Side-chain chemistry at the interface of a nanobody and an Acidithiobacillus transcriptional regulator

A surface made of helices and short loops, where small alanines and glycines lie among aromatic and charged side chains, poses a problem of fit: a binder must cover the nonpolar parts without crowding them or stranding polar groups away from water. Here the surface belonged to a transcriptional regulator from Acidithiobacillus, possibly a single domain of it, and the binder was a nanobody. All structures and binding outcomes below came from a model, and none was measured.

Target sequence: MNLISYLDEFGNSALAQALGVTPSLISQWKTGRRNISPESAIRIERATAGAVTRAELRPDIFGPLGGIRDQGAV

Starting nanobody: QVQLQESGGGLVQAGGSLRLSCAASGYSLSNYIVGWYRQAPGKEREFVAAINGAGRTLYADSVKGRFTISRDNAKNTVYLQMNSLKPEDTAVYYCAATTLSPGAIVYWGQGTQVTVSS

Residues were numbered sequentially along each chain, without an antibody numbering scheme. At the start, the nanobody's first two binding loops, CDR1 and CDR2, gathered around target Phe10. Its framework met target Met1 and the stretch from Thr48 to Ala51, while CDR3 reached target Ala14, Gln17 and Ala49. Each design was made from the best design so far and compared with it. All mutations were in the nanobody.

The first design carried Val106→Asp in CDR3, where the valine rested against target Ala49. The mutation was predicted to be severely damaging, and the model could not place the nanobody reliably. An alanine methyl group offers a carboxylate nothing in exchange for lost water, which probably explains the penalty.

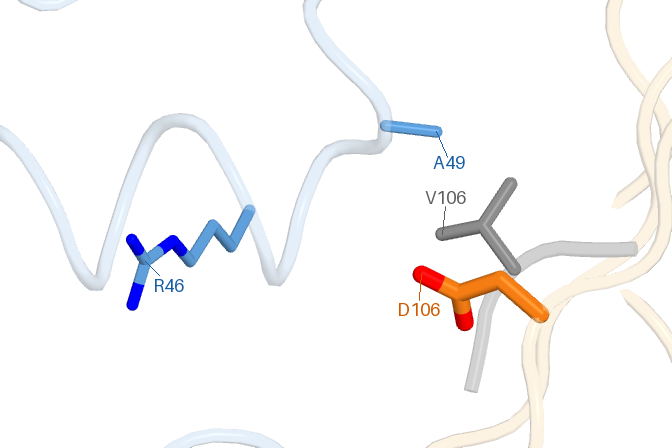
Val106→Asp laid onto the earlier pose near target Arg46 and Ala49, with the old side chain in gray, the new one in orange and target residues in blue. The close-ups each come from a single predicted structure, whose polar contacts are dashed; the text counts only contacts that most of the models share.

Leu58→Pro in CDR2 was combined with Pro102→Gly in CDR3. Leu58 lay against target Met1, Tyr6, Glu9 and Phe10, whereas Pro102 only grazed Gln17 and Ala18. Predicted affinity fell steeply, and no dependable binding geometry emerged. Proline may have distorted the strand at 58, or glycine may have loosened CDR3; the two effects could not be separated.

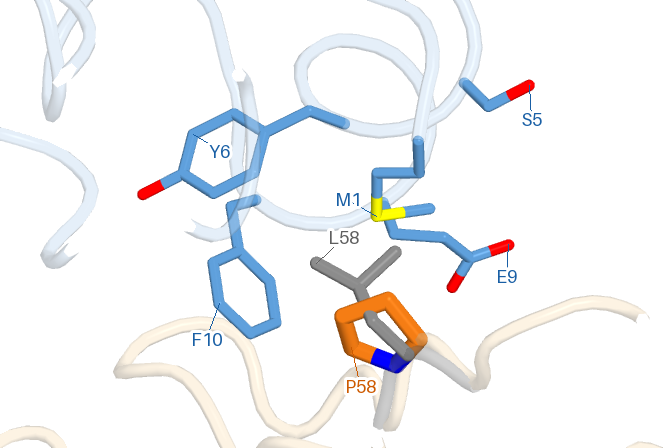
Leu58→Pro laid onto the earlier pose, with target Met1, Tyr6, Glu9 and Phe10.

Asn52→Ser shortened a CDR2 side chain that touched target Phe10. This design was less likely to bind, by the model, and its position on the target was uncertain. Serine may have been too short to cover the ring as asparagine had.

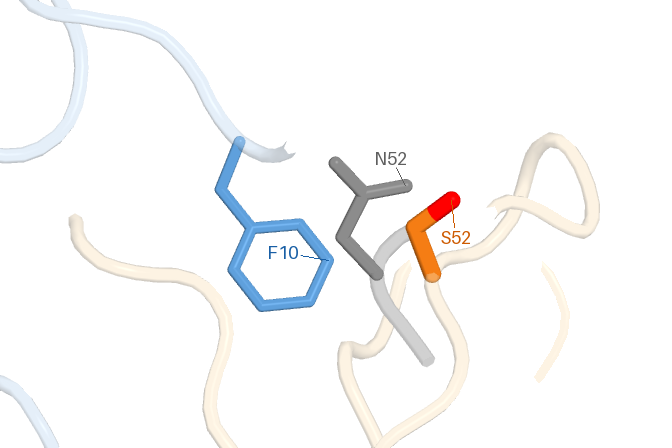
Asn52→Ser beside target Phe10.

In CDR3, Leu100→Pro replaced a residue that contacted target Ala14 and hydrogen-bonded to Gln17 through its backbone. The change was computed to be highly unfavorable, leaving no trustworthy arrangement of the complex. Proline lacks an amide hydrogen and restricts the backbone, so it may have disturbed the loop as well as removing leucine's reach.

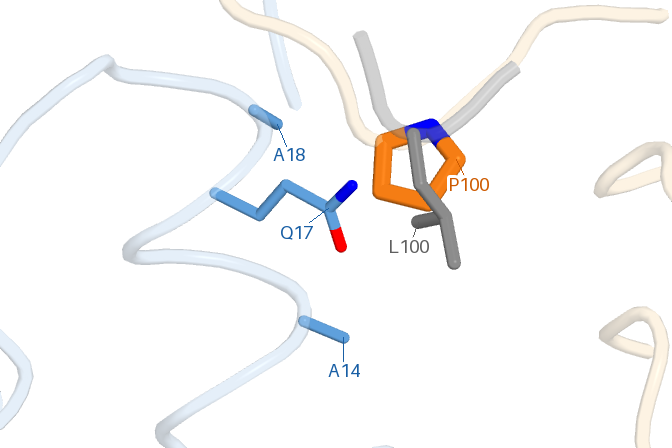
Leu100→Pro laid onto the earlier pose, with target Ala14, Gln17 and Ala18.

Thr98→Asp altered a CDR3 residue in marginal contact with target Ala47. It was predicted to destabilize the complex greatly, and no new contacts could be assigned. As at position 106, the likely cost was a negative charge held near target alanines with no evident partner.

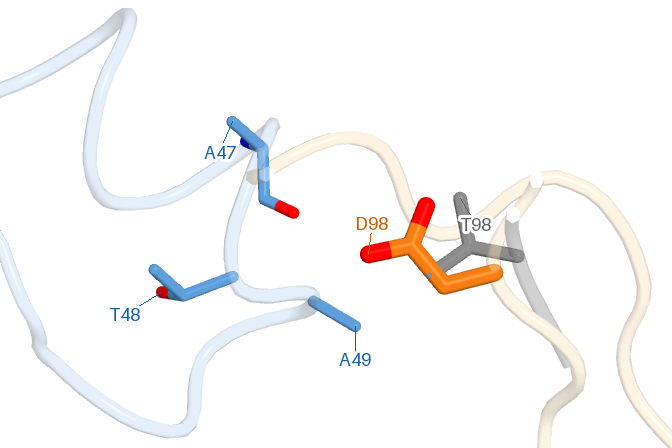
Thr98→Asp laid onto the earlier pose, with target Ala47, Thr48 and Ala49.

Leu58→Val trimmed the CDR2 side chain that met target Met1, Tyr6, Glu9 and Phe10. Predicted affinity rose, and this became the best design so far. Valine gave up Tyr6 but kept the other partners. In CDR3, Leu100 gained a backbone-to-backbone hydrogen bond with target Ala18, and Ala104 settled against target Ala47. Valine suits an extended strand, as proline does not, and its smaller size may have let the whole nanobody seat slightly differently.

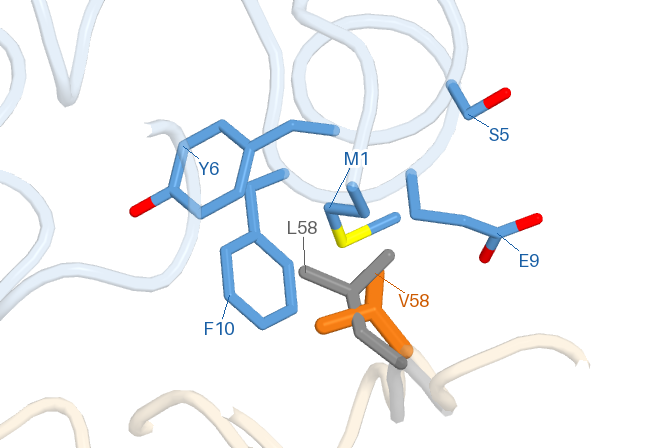
Leu58→Val with target Met1, Tyr6, Glu9 and Phe10.

On the Val58 background, Arg56→Lys exchanged one basic CDR2 residue for another. The arginine lay against target Phe10 and, in the starting complex, had also formed a salt bridge with Glu9. The exchange was computed to be strongly unfavorable, with no well-defined complex. Positive charge alone was apparently insufficient, perhaps because lysine lacks the flat guanidinium group that can lie against an aromatic ring.

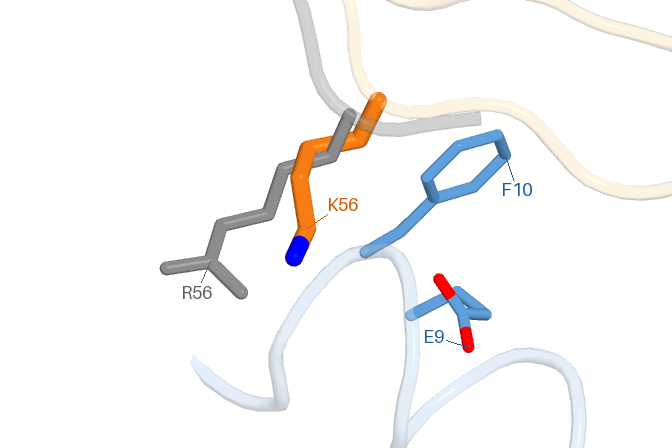
Arg56→Lys beside target Glu9 and Phe10.

Asn52→Phe and Thr57→Ser were made together in CDR2, where Asn52 touched target Phe10 and Thr57 brushed Glu9 and Phe10. By the model, the pair was far less likely to bind, and its placement was unreliable. A second ring may have crowded Phe10, although an effect of losing the threonine methyl group could not be excluded.

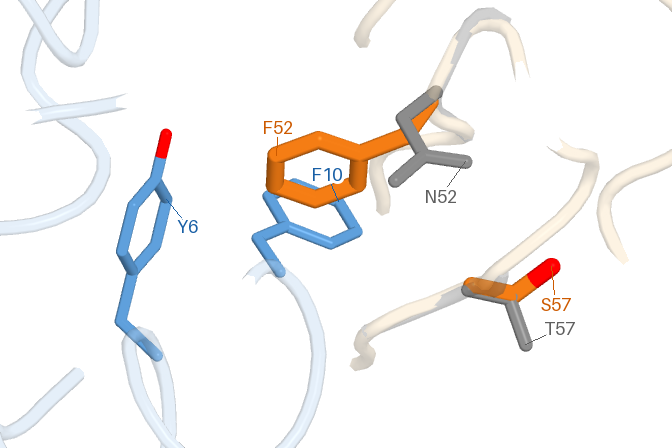
Asn52→Phe and Thr57→Ser laid onto the earlier pose, with target Tyr6 and Phe10.

Arg56→His put an imidazole in place of the arginine adjoining target Phe10. Predicted affinity dropped sharply, and the model settled on no convincing orientation. Histidine is flat, but short and mostly uncharged at neutral pH. Together with the lysine result, this suggested that the position needed arginine's combination of length, charge and shape.

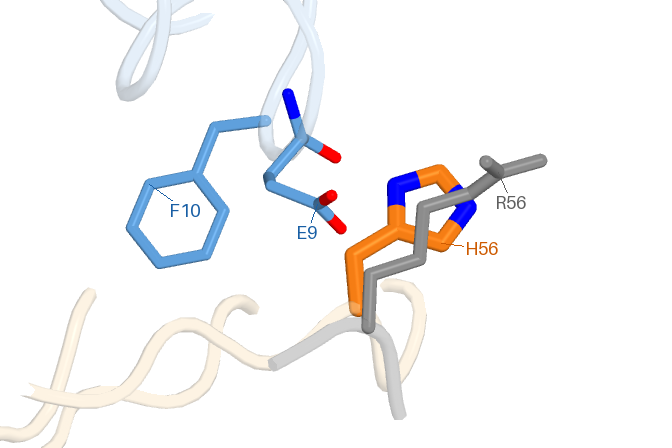
Arg56→His beside target Glu9 and Phe10.

Asn52→Leu substituted a nonpolar side chain of similar size for the amide next to target Phe10. It was predicted to be very damaging, and the interface could not be defined. Since smaller, larger and similarly sized replacements had all fared poorly, asparagine's planar, polar group may have mattered, possibly by supporting the CDR2 turn. Its contact with Phe10 did not in itself explain the preference.

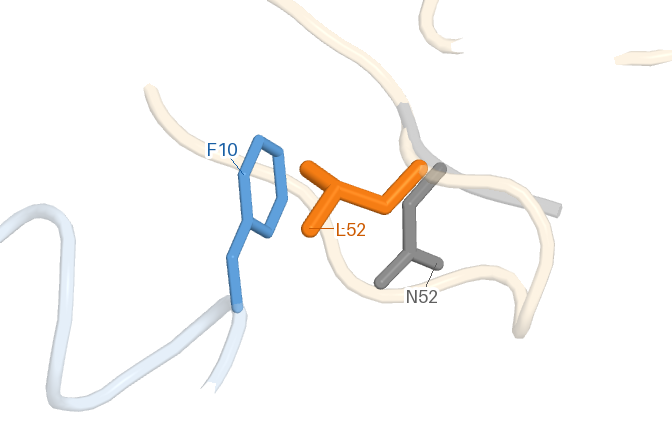
Asn52→Leu laid onto the earlier pose, with target Phe10.

Pro102→Ile changed a CDR3 residue that now sat against target Gly20. The model predicted a large destabilization of the complex and gave no credible docking. A side chain branched close to the backbone may have fitted this bend poorly, but there were no contacts to confirm that reading.

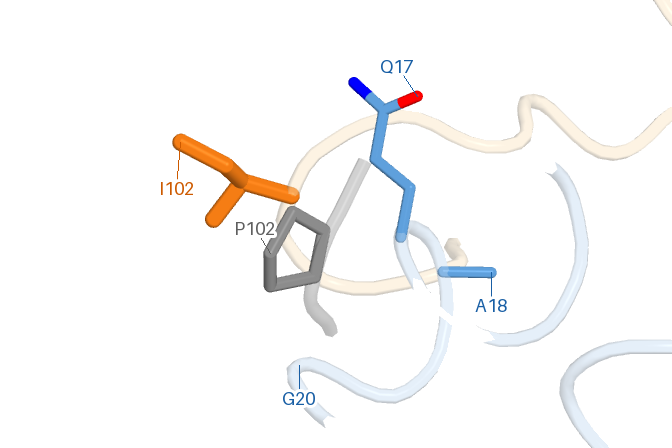
Pro102→Ile with target Gln17, Ala18 and Gly20.

Ile33→Val in CDR1 was paired with Leu100→Phe in CDR3. Ile33 contacted target Phe10, and Leu100 held the backbone hydrogen bond to target Ala18. The combination was computed to be highly unfavorable, and the binding mode was left unresolved. Less coverage of Phe10, excess bulk in CDR3, or both could have been responsible.

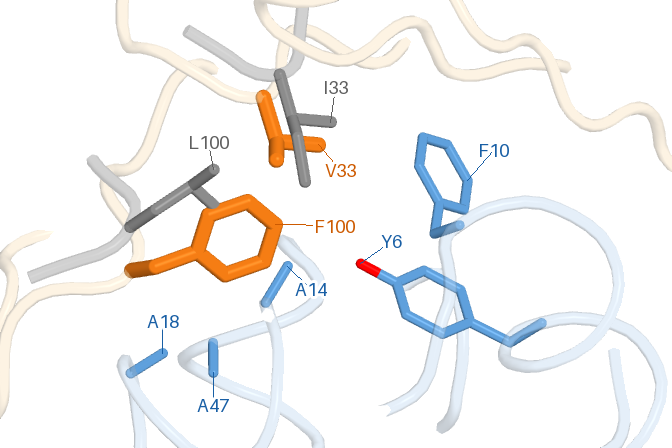
Ile33→Val and Leu100→Phe with target Tyr6, Phe10, Ala14, Ala18 and Ala47.

Ser101→Asn enlarged a CDR3 residue that only skimmed target Gln17 and Ala18. The resulting design was much less likely to bind, by the model, and could not be positioned with confidence. Such slight contact did not explain so large a loss; the serine may have helped to shape the loop.

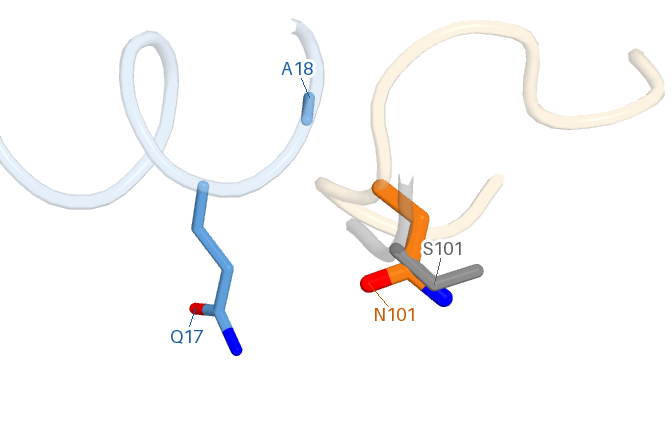
Ser101→Asn laid onto the earlier pose, with target Gln17 and Ala18.

Thr98→Ile replaced the CDR3 threonine at the fringe of target Ala47 and Ala49. The mutation was predicted to be advantageous and joined Val58 in the best design so far. Isoleucine made steady contact with Ala49, although the hydrogen bond between Leu100 and target Ala18 was lost. The contrast with aspartate suggested that this alanine-rich patch rewarded nonpolar cover, enough here to outweigh that loss.

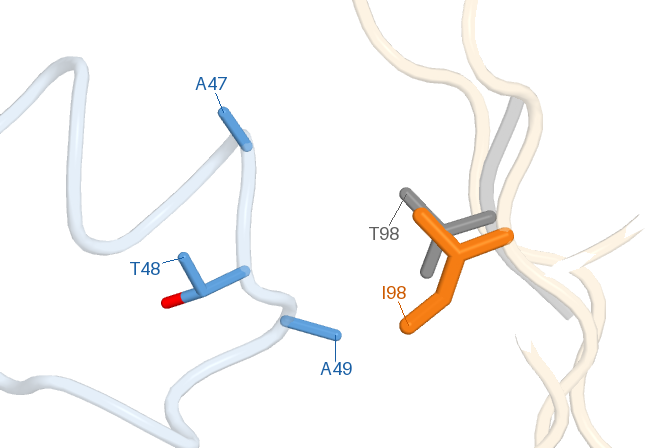
Thr98→Ile with target Ala47, Thr48 and Ala49.

With Val58 and Ile98 in place, Leu100→Glu introduced a charge at a CDR3 position that now only lightly touched target Gln17 and Ala18. Predicted affinity fell a long way, and no reliable interface remained. The faint contacts did not account for this. Leucine may have supported the loop or sheltered nearby nonpolar surface in a way that glutamate, proline and perhaps phenylalanine could not.

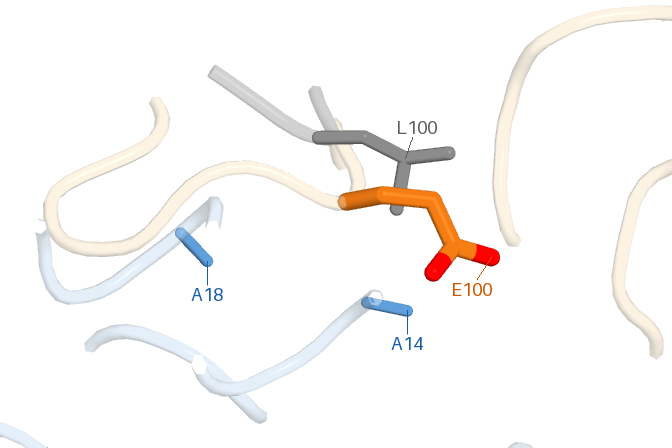
Leu100→Glu laid onto the earlier pose, with target Ala14 and Ala18.

Tyr32→Phe in CDR1 accompanied Pro102→Tyr in CDR3. Tyr32 had no persistent contact with the target, and Pro102 was again just grazing target Gln17 and Ala18. The pair was predicted to stabilize the complex, and both mutations were kept in the best design so far. Phe32 made no lasting contact either, while Tyr102 lay against target Leu19 and Gly20. A flat ring may have covered the exposed backbone at this glycine better than isoleucine could, but neither mutation was tested alone, so neither could take the credit.

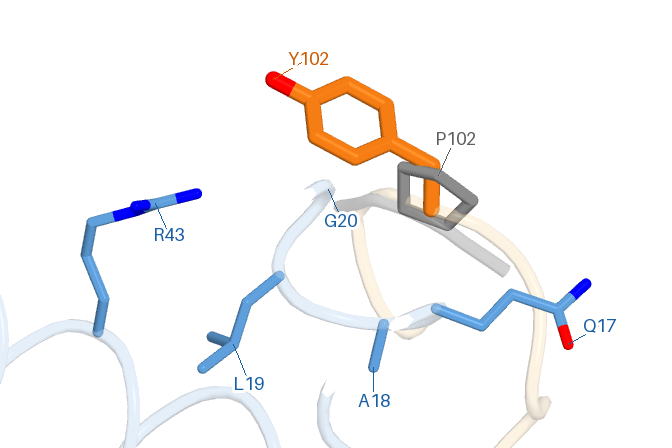
Pro102→Tyr with target Gln17, Ala18, Leu19, Gly20 and Arg43.

Ala54→Asp added a charge at a CDR2 position with no steady target contact. It was predicted to be tolerated, with essentially no change, and was not carried forward. The aspartate also stayed clear of the target and presumably remained in water, unlike the charges introduced in CDR3.

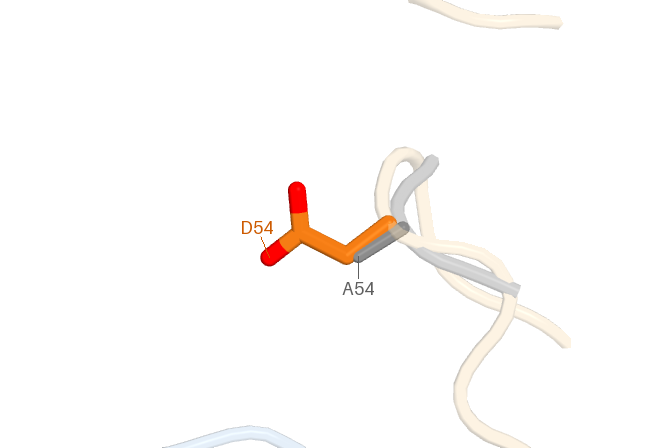
Ala54→Asp, with no target residue close enough to be drawn.

The best design overall carried Tyr32→Phe, Leu58→Val, Thr98→Ile and Pro102→Tyr. By the model it was far more likely to bind than the starting nanobody, and its interface was predicted with confidence.

Final nanobody: QVQLQESGGGLVQAGGSLRLSCAASGYSLSNFIVGWYRQAPGKEREFVAAINGAGRTVYADSVKGRFTISRDNAKNTVYLQMNSLKPEDTAVYYCAAITLSYGAIVYWGQGTQVTVSS

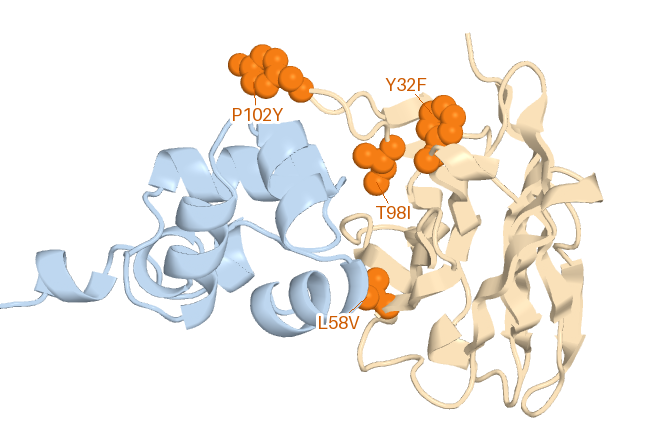
The whole final complex, with the target in pale blue, the nanobody in pale orange and side chains that differ from the start as orange spheres.

Taken together, the predictions favored close, largely nonpolar coverage of three patches on the target. At the first, target Phe10 was surrounded by nanobody Ile33, Ala50, Asn52, Arg56 and Val58. The model preferred asparagine at 52, arginine at 56 for its salt bridge to target Glu9 and contact with the ring, and a compact valine at 58. Framework Phe47 extended this cover to target Met1 and Ala51.

At the second patch, target Ala49 drew nonpolar contacts from nanobody Ile98, Val106 and Trp108, while Ala104 met target Ala47. Framework Tyr37 lay over target Ala49 and Gly50 and hydrogen-bonded to the backbone of Thr48 and Ala49; like Phe47, it was never varied. At the third, nanobody Gly103 formed a backbone hydrogen bond with target Ala18, and Tyr102 covered target Leu19 and Gly20, though that ring was assessed only alongside Phe32.

The predictions argued against acidic side chains at nanobody positions 98, 100 and 106, proline at 100, isoleucine at 102, and even conservative replacements at 52 and 56. They also favored retaining Leu100 and Ser101 despite their slight contacts. Added negative charge was tolerated only at position 54, away from the target.